The target is a bacterial saccharopine dehydrogenase NADP binding domain-containing protein.

Target sequence: MSRILVIGGYGGFGARLSRRLVGSGHAVLVGGRSAEKAARFCATLPGSESIETDRTGDLGPILRKVNPDILIDAAGPFQACCYGVPKACIDAGVHYLDLADARDFVVGIGELDGAAAKAGVAVISGASTVPALSSAVAVELARGLDRVEKVDIALSAATHSTANFSVAKAVLSYLGRPIKLPCGSTFGWQSLKRRRYKMSGATPLRRLVAIVDVPDYDLLPSSLPGNPGVEFRAGTDVSFHMIALWLASWMVRWTGFKLDKFASAFVKLQRLTALGRGDRSAMDVRLIGVRGTEHLDRRWTLIAEDFDGPEIPTMAAALLADDIAAGKIGPGARPAAGLLSLDRFEVCFAKLAIRLEMVASMIDSTEEARDVLVLGN

Starting binder sequence: MSEELRRALDRLIGEGSRFYPKDPEDPERAYVAVVRPSSPGSDRLEVVVAEAKSPRERVEVARALLRGR

A model of the two together, with the target as the first chain:
């Protein structure tokens, strides 16, 4: 298989990704700033070894010494981040993946396409739930439609999977600030709604969700027929945290005060105030489109239980690492959107406490259907 | 599979769809599908497709979908 260096490989998502990669038969080097933590983690994972790395430093020497086939950046943060890590990979002839969901970072990775192609390496950004899984679902739901009018996505993660520095830095970077949408703009976290995740055979989940900044706003309209409007909301399982962030978003909007430098303090407070088990998470994708004269409403719902939700953000990177190792990915730089079909993820889901349900119905030409059409114009 | 179910599947999701149920004996993907009213008493129908992870679970999933739980 391949030698894979995982930056942040003992962190929240990084640890799960490292285990998944070893399970696929790869030789994994677990990288991070703490040699002690990396070694302690690797002691629990036969087939891995530790290496001290600093993602903010010069990675050239490490890459030359270790000579990995693939580097996966699971550390972040990626907001307002330069392309230093992927450029170092290009210079070293090393394939690059990351788990980024930072809109400008993921969408802009294509600026490296020429250099990546010349070096004969693949550079793929956004190999995580967003945009990799979200686009795989949207593309599948759009099958057979002439035009897609609207895509509406919600993601409700457990607090323990979102109570880390990189996620906090991301959220605080757009809290109360303009987010450009395909059809206008809004403000981060200011449109708080309750989302219901309905599934037969599972207890329904109800969670607060807010508008967040994601690559899907740019990547989905161009990937679907009809250039649809895209809505995306996300949140955690603790309602008090969602309401507090909503209130803070108004303070930021009115005062301009920047909260992102307080990310560490925010994580600490979030962990101290977390309530409940936090073992369940959910995602849904609703797509409304047209086939001939018929309007179709398709909704895919995922509910993860038994703390298996945090596995989902690691699946795309592991699957793409397998594809790179098999020679199925050509050189160049691109977002992960559209590179994996939904069936690839379903194999991973089958091994976990994850339930899937899809509902398809037709929208009549009555007043109800007419109201939907007016909104979509 | 019943003719009513097949027609609803063809119309609402299409035969080429990932969610179209395969042969019940196919171990790779075990999607179970039902047709039901969108709401109690509604004339509008919906197709609901769910994954069952084992042959035993297929019966349980089918019953849950028919109950509308």
């Amino acid at each position: 298989m391949s030698r894979i260096l995982v930056i942040g490989g003992y962190g929240g998502f990084g640890a799960r990704l490292s285990r998944r990669l070893v399970g696929s038969g790869h030789a994994v080097l677990v990288g991070g700033r703490s040699a002690e933590k990396a070694a302690r983690f690797c002691a629990t994972l036969p087939g891995s070894e530790s290496i001290e790395t600093d993602r903010t430093g010069d990675l050239g020497p490490i890459l030359r010494k270790v000579n990995p086939d693939i580097l996966i950046d699971a550390a972040g943060p990626f907001q307002a981040c330069c392309y230093g890590v992927p450029k170092a990979c290009i210079d070293a002839g090393v394939h690059y993946l990351d788990l980024a969901d930072a809109r400008d970072f993921v969408v802009g990775i294509g600026e490296l396409d020429g250099a990546a192609a010349k070096a004969g390496v693949a550079v793929i950004s956004g190999a995580s739930t967003v945009p990799a899984l979200s686009s795989a679902v949207a593309v599948e739901l759009a099958r057979g439609l002439d035009r897609v009018e609207k895509v509406d996505i919600a993601l409700s993660a457990a607090t323990h999977s979102t109570a880390n520095f990189s996620v906090a830095k991301a959220v605080l970077s757009y809290l109360g600030r303009p987010i450009k949408l395909p059809c206008g703009s809004t403000f981060g976290w200011q449109s708080l709604k309750r989302r219901r995740y309905k599934m037969s055979g599972a207890t329904p989940l109800r969670r607060l969700v807010a508008i967040v900044d994601v690559p899907d706003y740019d990547l989905l309209p161009s990937s679907l027929p009809g250039n649809p409007g895209v809505e995306f909301r996300a949140g955690t399982d603790v309602s008090f945290h969602m309401i507090a962030l909503w209130l803070a978003s108004w303070m930021v909007r009115w005062t301009g005060f920047k909260l992102d430098k307080f990310a560490s303090a925010f994580v600490k407070l979030q962990r101290l105030t977390a309530l409940g088990r936090g073992d369940r998470s959910a995602m849904d994708v609703r797509l409304i489109g047209v086939r001939g004269t018929e309007h179709l409403d398709r909704r895919w719902t995922l509910i993860a239980e038994d703390f298996d939700g945090p596995e989902i953000p690691t699946m795309a990177a592991a699957l793409l690492a397998d594809d790179i190792a098999a020679g199925k990915i050509g050189p160049g730089a691109r977002p992960a959107a559209g590179l994996l079909s939904l069936d690839r993820f379903e194999v991973c889901f089958a091994k976990l406490a994850i339930r899937l349900e899809m509902v398809a119905s037709m929208i009549d030409s009555t007043e109800e259907a007419r109201d939907v059409l007016v909104l979509g114009n | 599979m019943s003719e009513e179910l097949r027609r609803a599947l063809d119309r609402l999701i299409g035969e080429g769809s990932r969610f179209y149920p395969k042969d019940p004996e196919d171990p790779e993907r075990a999607y179970v599908a039902v047709v039901r009213p969108s709401s109690p008493g509604s004339d509008r129908l919906e197709v609901v497709v769910a994954e069952a992870k084992s042959p035993r679970e297929r019966v349980e999933v089918a019953r849950a979908l028919l109950r509308g739980r």

All structures and binding effects here are inferred by computation rather than observed.

## Trial 1: R11G

Arg11, in the binder's first helix, forms a salt bridge with target Glu294, packs against Met362 and hydrogen-bonds to Arg291 through the backbone. Is R11G predicted to improve or spoil binding?

Result: It is predicted to spoil it badly, and the starting design remains the running best. No reliable bound structure emerges. Glycine offers neither charge nor side-chain packing, and may also destabilize the helix.

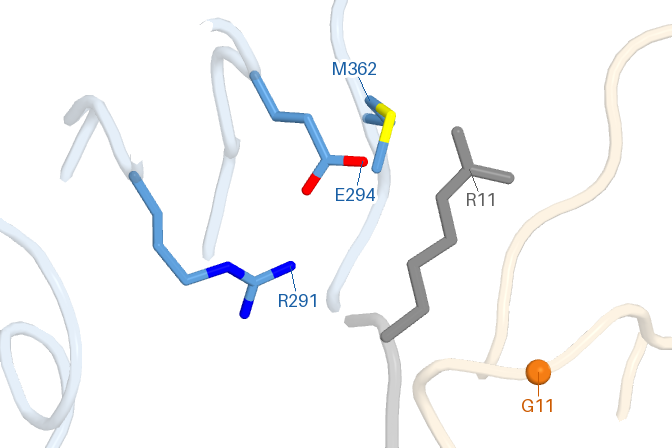
R11G on the earlier design's pose near Arg291, Glu294 and Met362, with the old side chain gray, the new orange and target residues blue. Throughout, dashed lines are the polar contacts of just the one model drawn; the description keeps to bonds found in a majority of the models.

## Trial 2: V47L and A50F

In the binder's second strand, Val47 pairs backbone to backbone with target Ala360, while Ala50 grazes Leu356 and Glu357. With V47L and A50F, is predicted binding tightened or loosened?

Result: Greatly loosened, by the look of the model, so both are dropped. The binder cannot be placed with confidence. Larger side chains may disturb the strand pairing, though either substitution could be responsible.

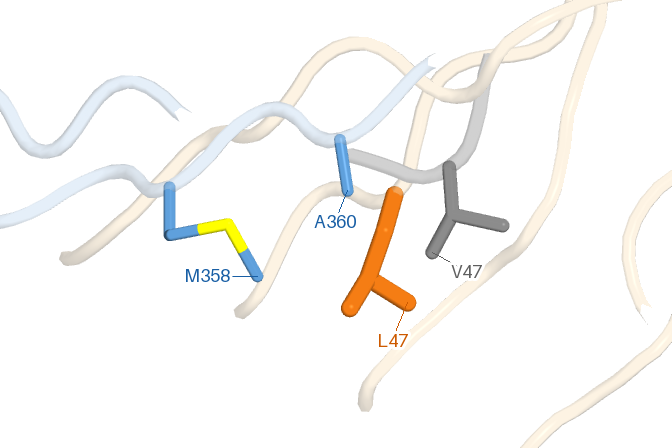
V47L on the earlier design's pose, beside target Met358 and Ala360.

## Trial 3: D10R and E57W

Binder Asp10, in the first helix, only brushes target Arg291; Glu57, in the second, has no lasting target contact. Do D10R and E57W weaken the modelled interaction?

Result: Yes, severely, and neither is kept. The binding mode becomes uncertain. Arg10 might repel target Arg291, but the sparse original contacts leave the cause open.

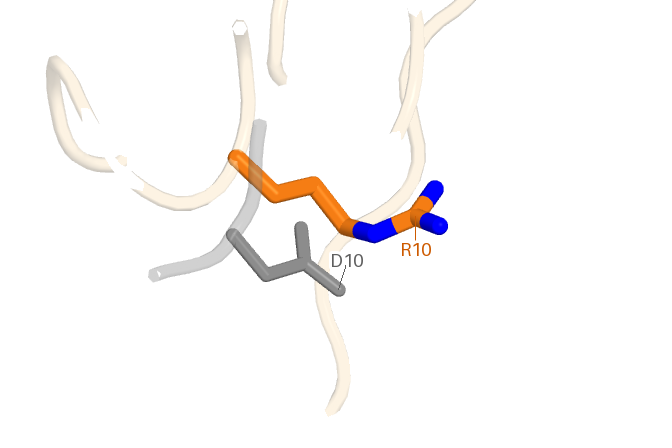
D10R, with no target residue near enough to draw.

## Trial 4: V48W

Val48, in the binder's second strand, rests against target Glu357 and Val359. How does V48W fare against the running best?

Result: It is predicted to fare far worse and is discarded. No dependable complex emerges. Valine suits a strand, and tryptophan is probably too bulky here.

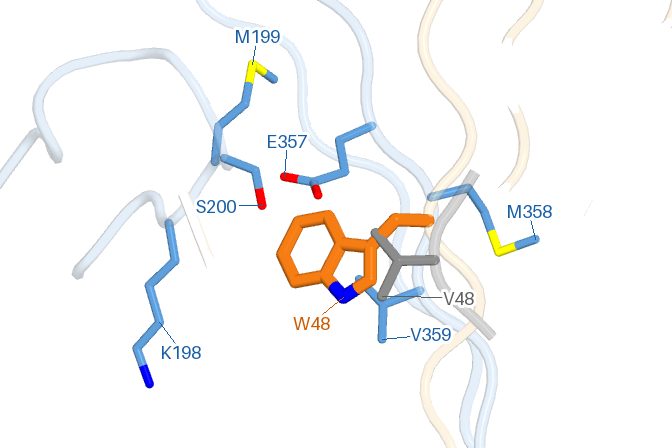
V48W on the earlier design's pose, near target Ser200, Glu357 and Val359.

## Trial 5: E60R

Glu60, in the binder's second helix, makes no persistent contact with the target. Does E60R disrupt the predicted association?

Result: No, predicted association is promoted, and this becomes the running best. Arg60 also lacks a stable target contact in this model, so the contacts do not explain the gain.

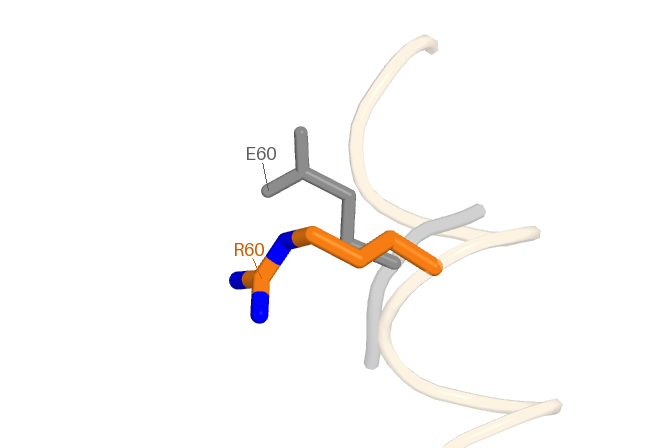
E60R, with no target residue within drawing range.

## Trial 6: I13L

Ile13, in the binder's first helix, packs against target Met358. Would you expect I13L to improve or spoil binding?

Result: It tends to spoil predicted binding, so isoleucine stays. Leu13 still meets Met358 and adds a backbone hydrogen bond to Arg298. The contacts show no obvious cause, although isoleucine's shape may fit better.

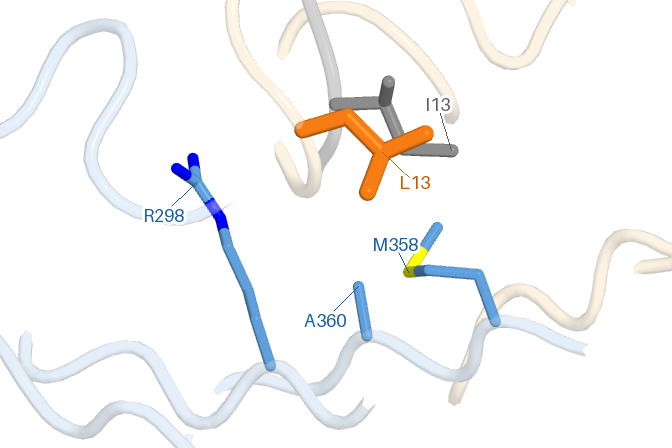
I13L beside target Arg298, Met358 and Ala360.

## Trial 7: L65A

Leu65, in the binder's second helix, lightly touches target Ser200 and Glu357. Does L65A tighten or loosen computed binding?

Result: It tightens computed binding and joins E60R in the running best. Ala65 grazes only Ser200, and binder Arg36 loses its hydrogen bond to that residue. However, binder Ala50 now packs against Glu357, and binder Glu51 pairs its backbone with Leu356. The smaller side chain may let the second strand settle more fully against the target.

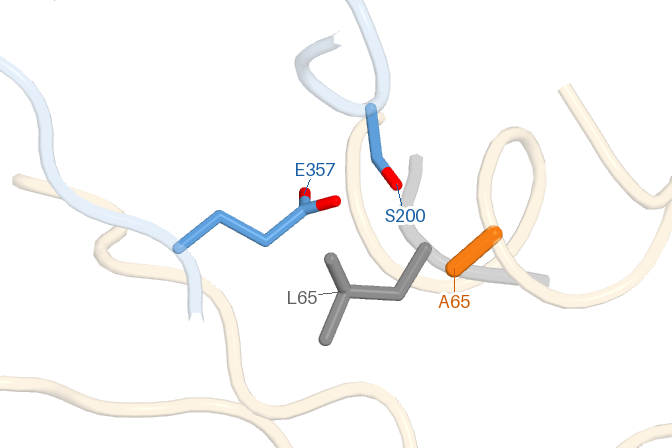
L65A near target Ser200 and Glu357.

## Trial 8: V48Y

Binder Val48 again starts out against target Glu357 and Val359. Is V48Y predicted to weaken the interaction?

Result: Yes, drastically, so valine is retained. As with tryptophan, no trustworthy bound arrangement appears, suggesting there is too little room for a large aromatic ring.

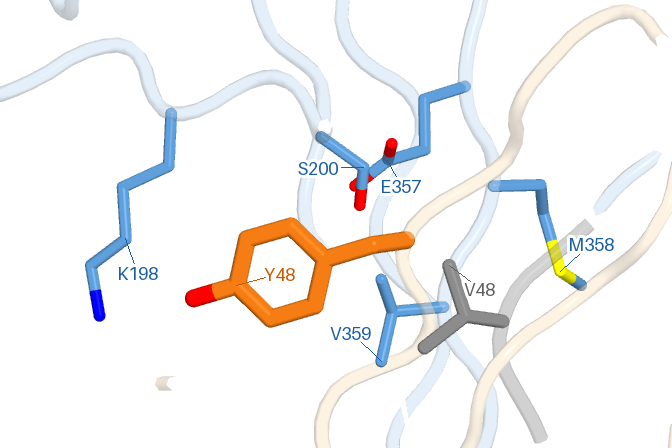
V48Y on the earlier design's pose, near target Lys198, Glu357 and Val359.

## Trial 9: R11Q and R36A

Binder Arg11 engages target Arg291, Glu294 and Met362, while Arg36, in the first strand, now just skims Ser200. How does the variant with R11Q and R36A compare with the running best?

Result: It fares much worse in the prediction and is set aside. Neither new residue holds a target contact, and binder Arg60 loses a hydrogen bond it had by now formed with the Gly201 backbone. Losing the Glu294 salt bridge is a plausible cause, consistent with R11G, but R36A may contribute.

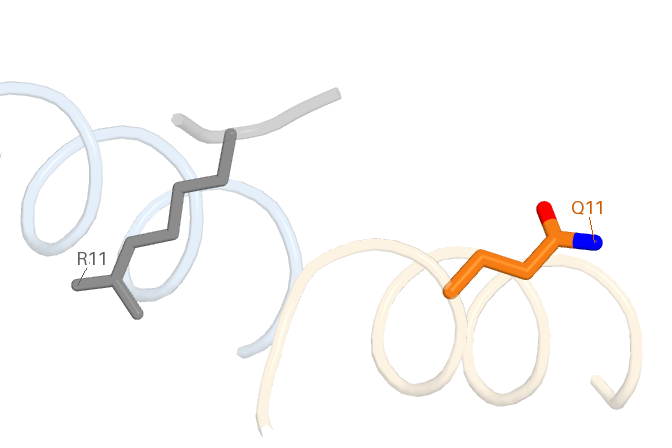
R11Q with the old binder laid onto the new pose and no target residue close enough to draw.

## Trial 10: F19V and R60D

Phe19, in a binder loop, nestles among target Glu140, Leu141, Trp300, Leu342 and Met358. Binder Arg60 packs against Gly201 and hydrogen-bonds to its backbone, near the like-charged Arg355. Do F19V and R60D disrupt the modelled association?

Result: Yes, profoundly, and both are rejected. The model cannot settle on a complex. Valine probably underfills the largely hydrophobic site, and aspartate cannot donate arginine's side-chain hydrogen bonds; the two effects cannot be separated.

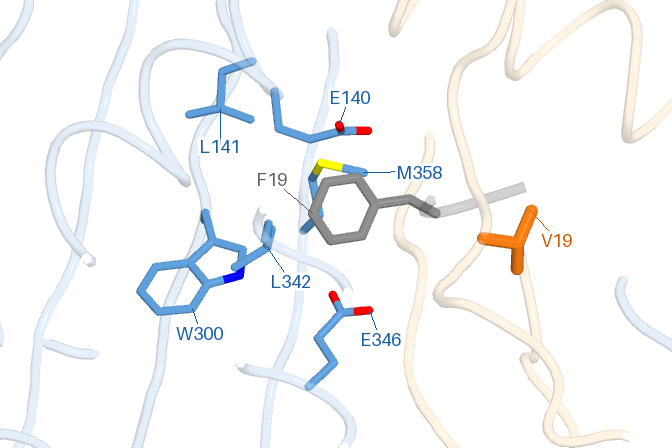
F19V among target Leu141, Trp300, Leu342 and Met358.

## Trial 11: L12V

Leu12, in the binder's first helix, lies against target Ala360, Ser361 and Met362, with a backbone hydrogen bond to Arg298. Does L12V tend to improve or spoil predicted binding?

Result: It tends to spoil it, so leucine stays. Val12 keeps the same partners, leaving the loss unexplained by contacts. Valine's shorter reach and lower helix preference may matter.

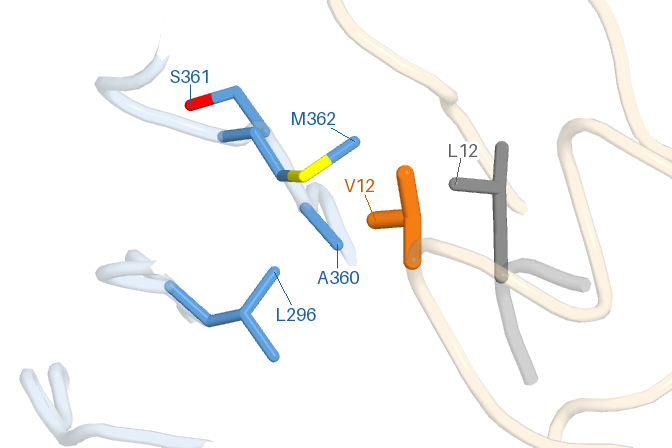
L12V beside target Ala360, Ser361 and Met362.

## Trial 12: R29E and E51Q

Arg29, in a binder loop, now only grazes target Glu346. Glu51, in the second strand, packs against Leu356 and hydrogen-bonds to its backbone. With R29E and E51Q, is binding expected to tighten or loosen?

Result: It is expected to tighten, and both enter the running best. Glu29 has no regular target contact, and Gln51 preserves the Leu356 interactions. The contacts neither explain the gain nor reveal which substitution supplies it.

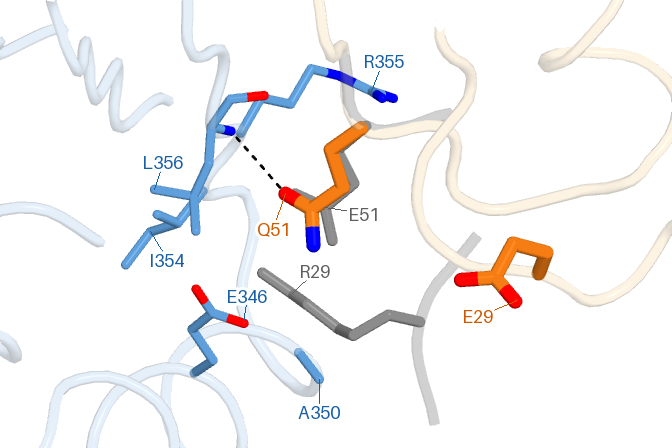
E51Q and R29E, with target Glu346, Arg355 and Leu356.

## Trial 13: I13F and R69Q

Binder Ile13 now touches target Met358 and Ala360. The binder's terminal Arg69 forms a salt bridge with Glu357, packs along Lys198 to Ser200, and hydrogen-bonds to the backbones of Lys198, Met199 and Ala202. Do I13F and R69Q weaken the computed interaction?

Result: Yes, substantially, so the running best stands. Phe13 adds contacts with Val359 and Arg298, but Gln69 makes only a backbone hydrogen bond with Gly201. Binder Arg44 also loses its salt bridges to Asp364 and Glu368. Losing Arg69's network probably hurts, though I13L suggests position 13 is sensitive too.

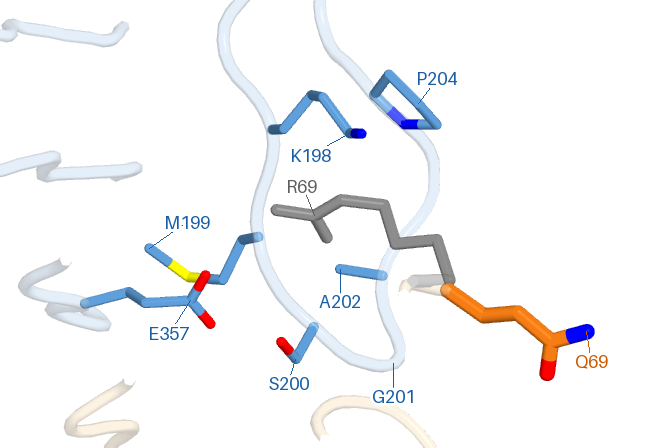
R69Q near target Lys198, Met199, Ser200, Gly201 and Glu357.

## What this target wants

The overall best design carries R29E, E51Q, E60R and L65A. It is predicted to bind far better than the start, with a confidently modelled interface.

Final binder sequence: MSEELRRALDRLIGEGSRFYPKDPEDPEEAYVAVVRPSSPGSDRLEVVVAQAKSPRERVRVARAALRGR

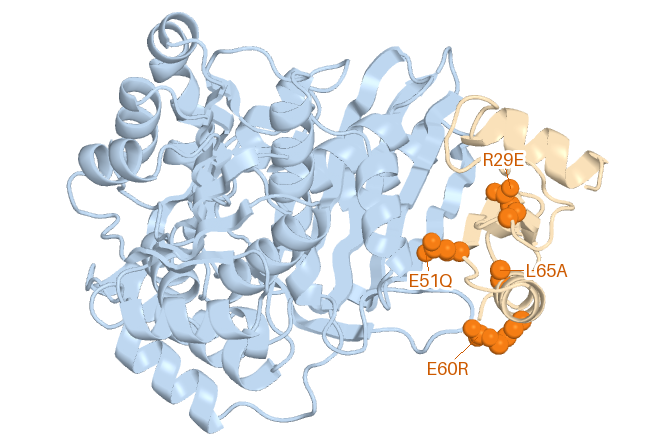
The final complex, with the target pale blue, the binder pale orange and side chains changed from the start as orange spheres.

The predictions favor a binder strand whose residues 47, 49 and 51 pair with target Ala360, Met358 and Leu356, with compact valine at 48. They favor hydrophobic leucine at 12 and isoleucine at 13 against the same target strand, and a long, positive arginine at 11 facing Glu294. In the second helix, they prefer arginine to glutamate at 60 and small alanine to leucine at 65.

The final model also places binder Phe19 against Trp300, Leu342 and Met358, Arg69 against Glu357 and the loop around Ser200, and Arg18 and Arg44 against acidic target residues, although none of these was tested alone.

The predictions argue against large aromatics at 48, removing Arg11, and assuming that similar hydrophobic residues are interchangeable at 12 or 13.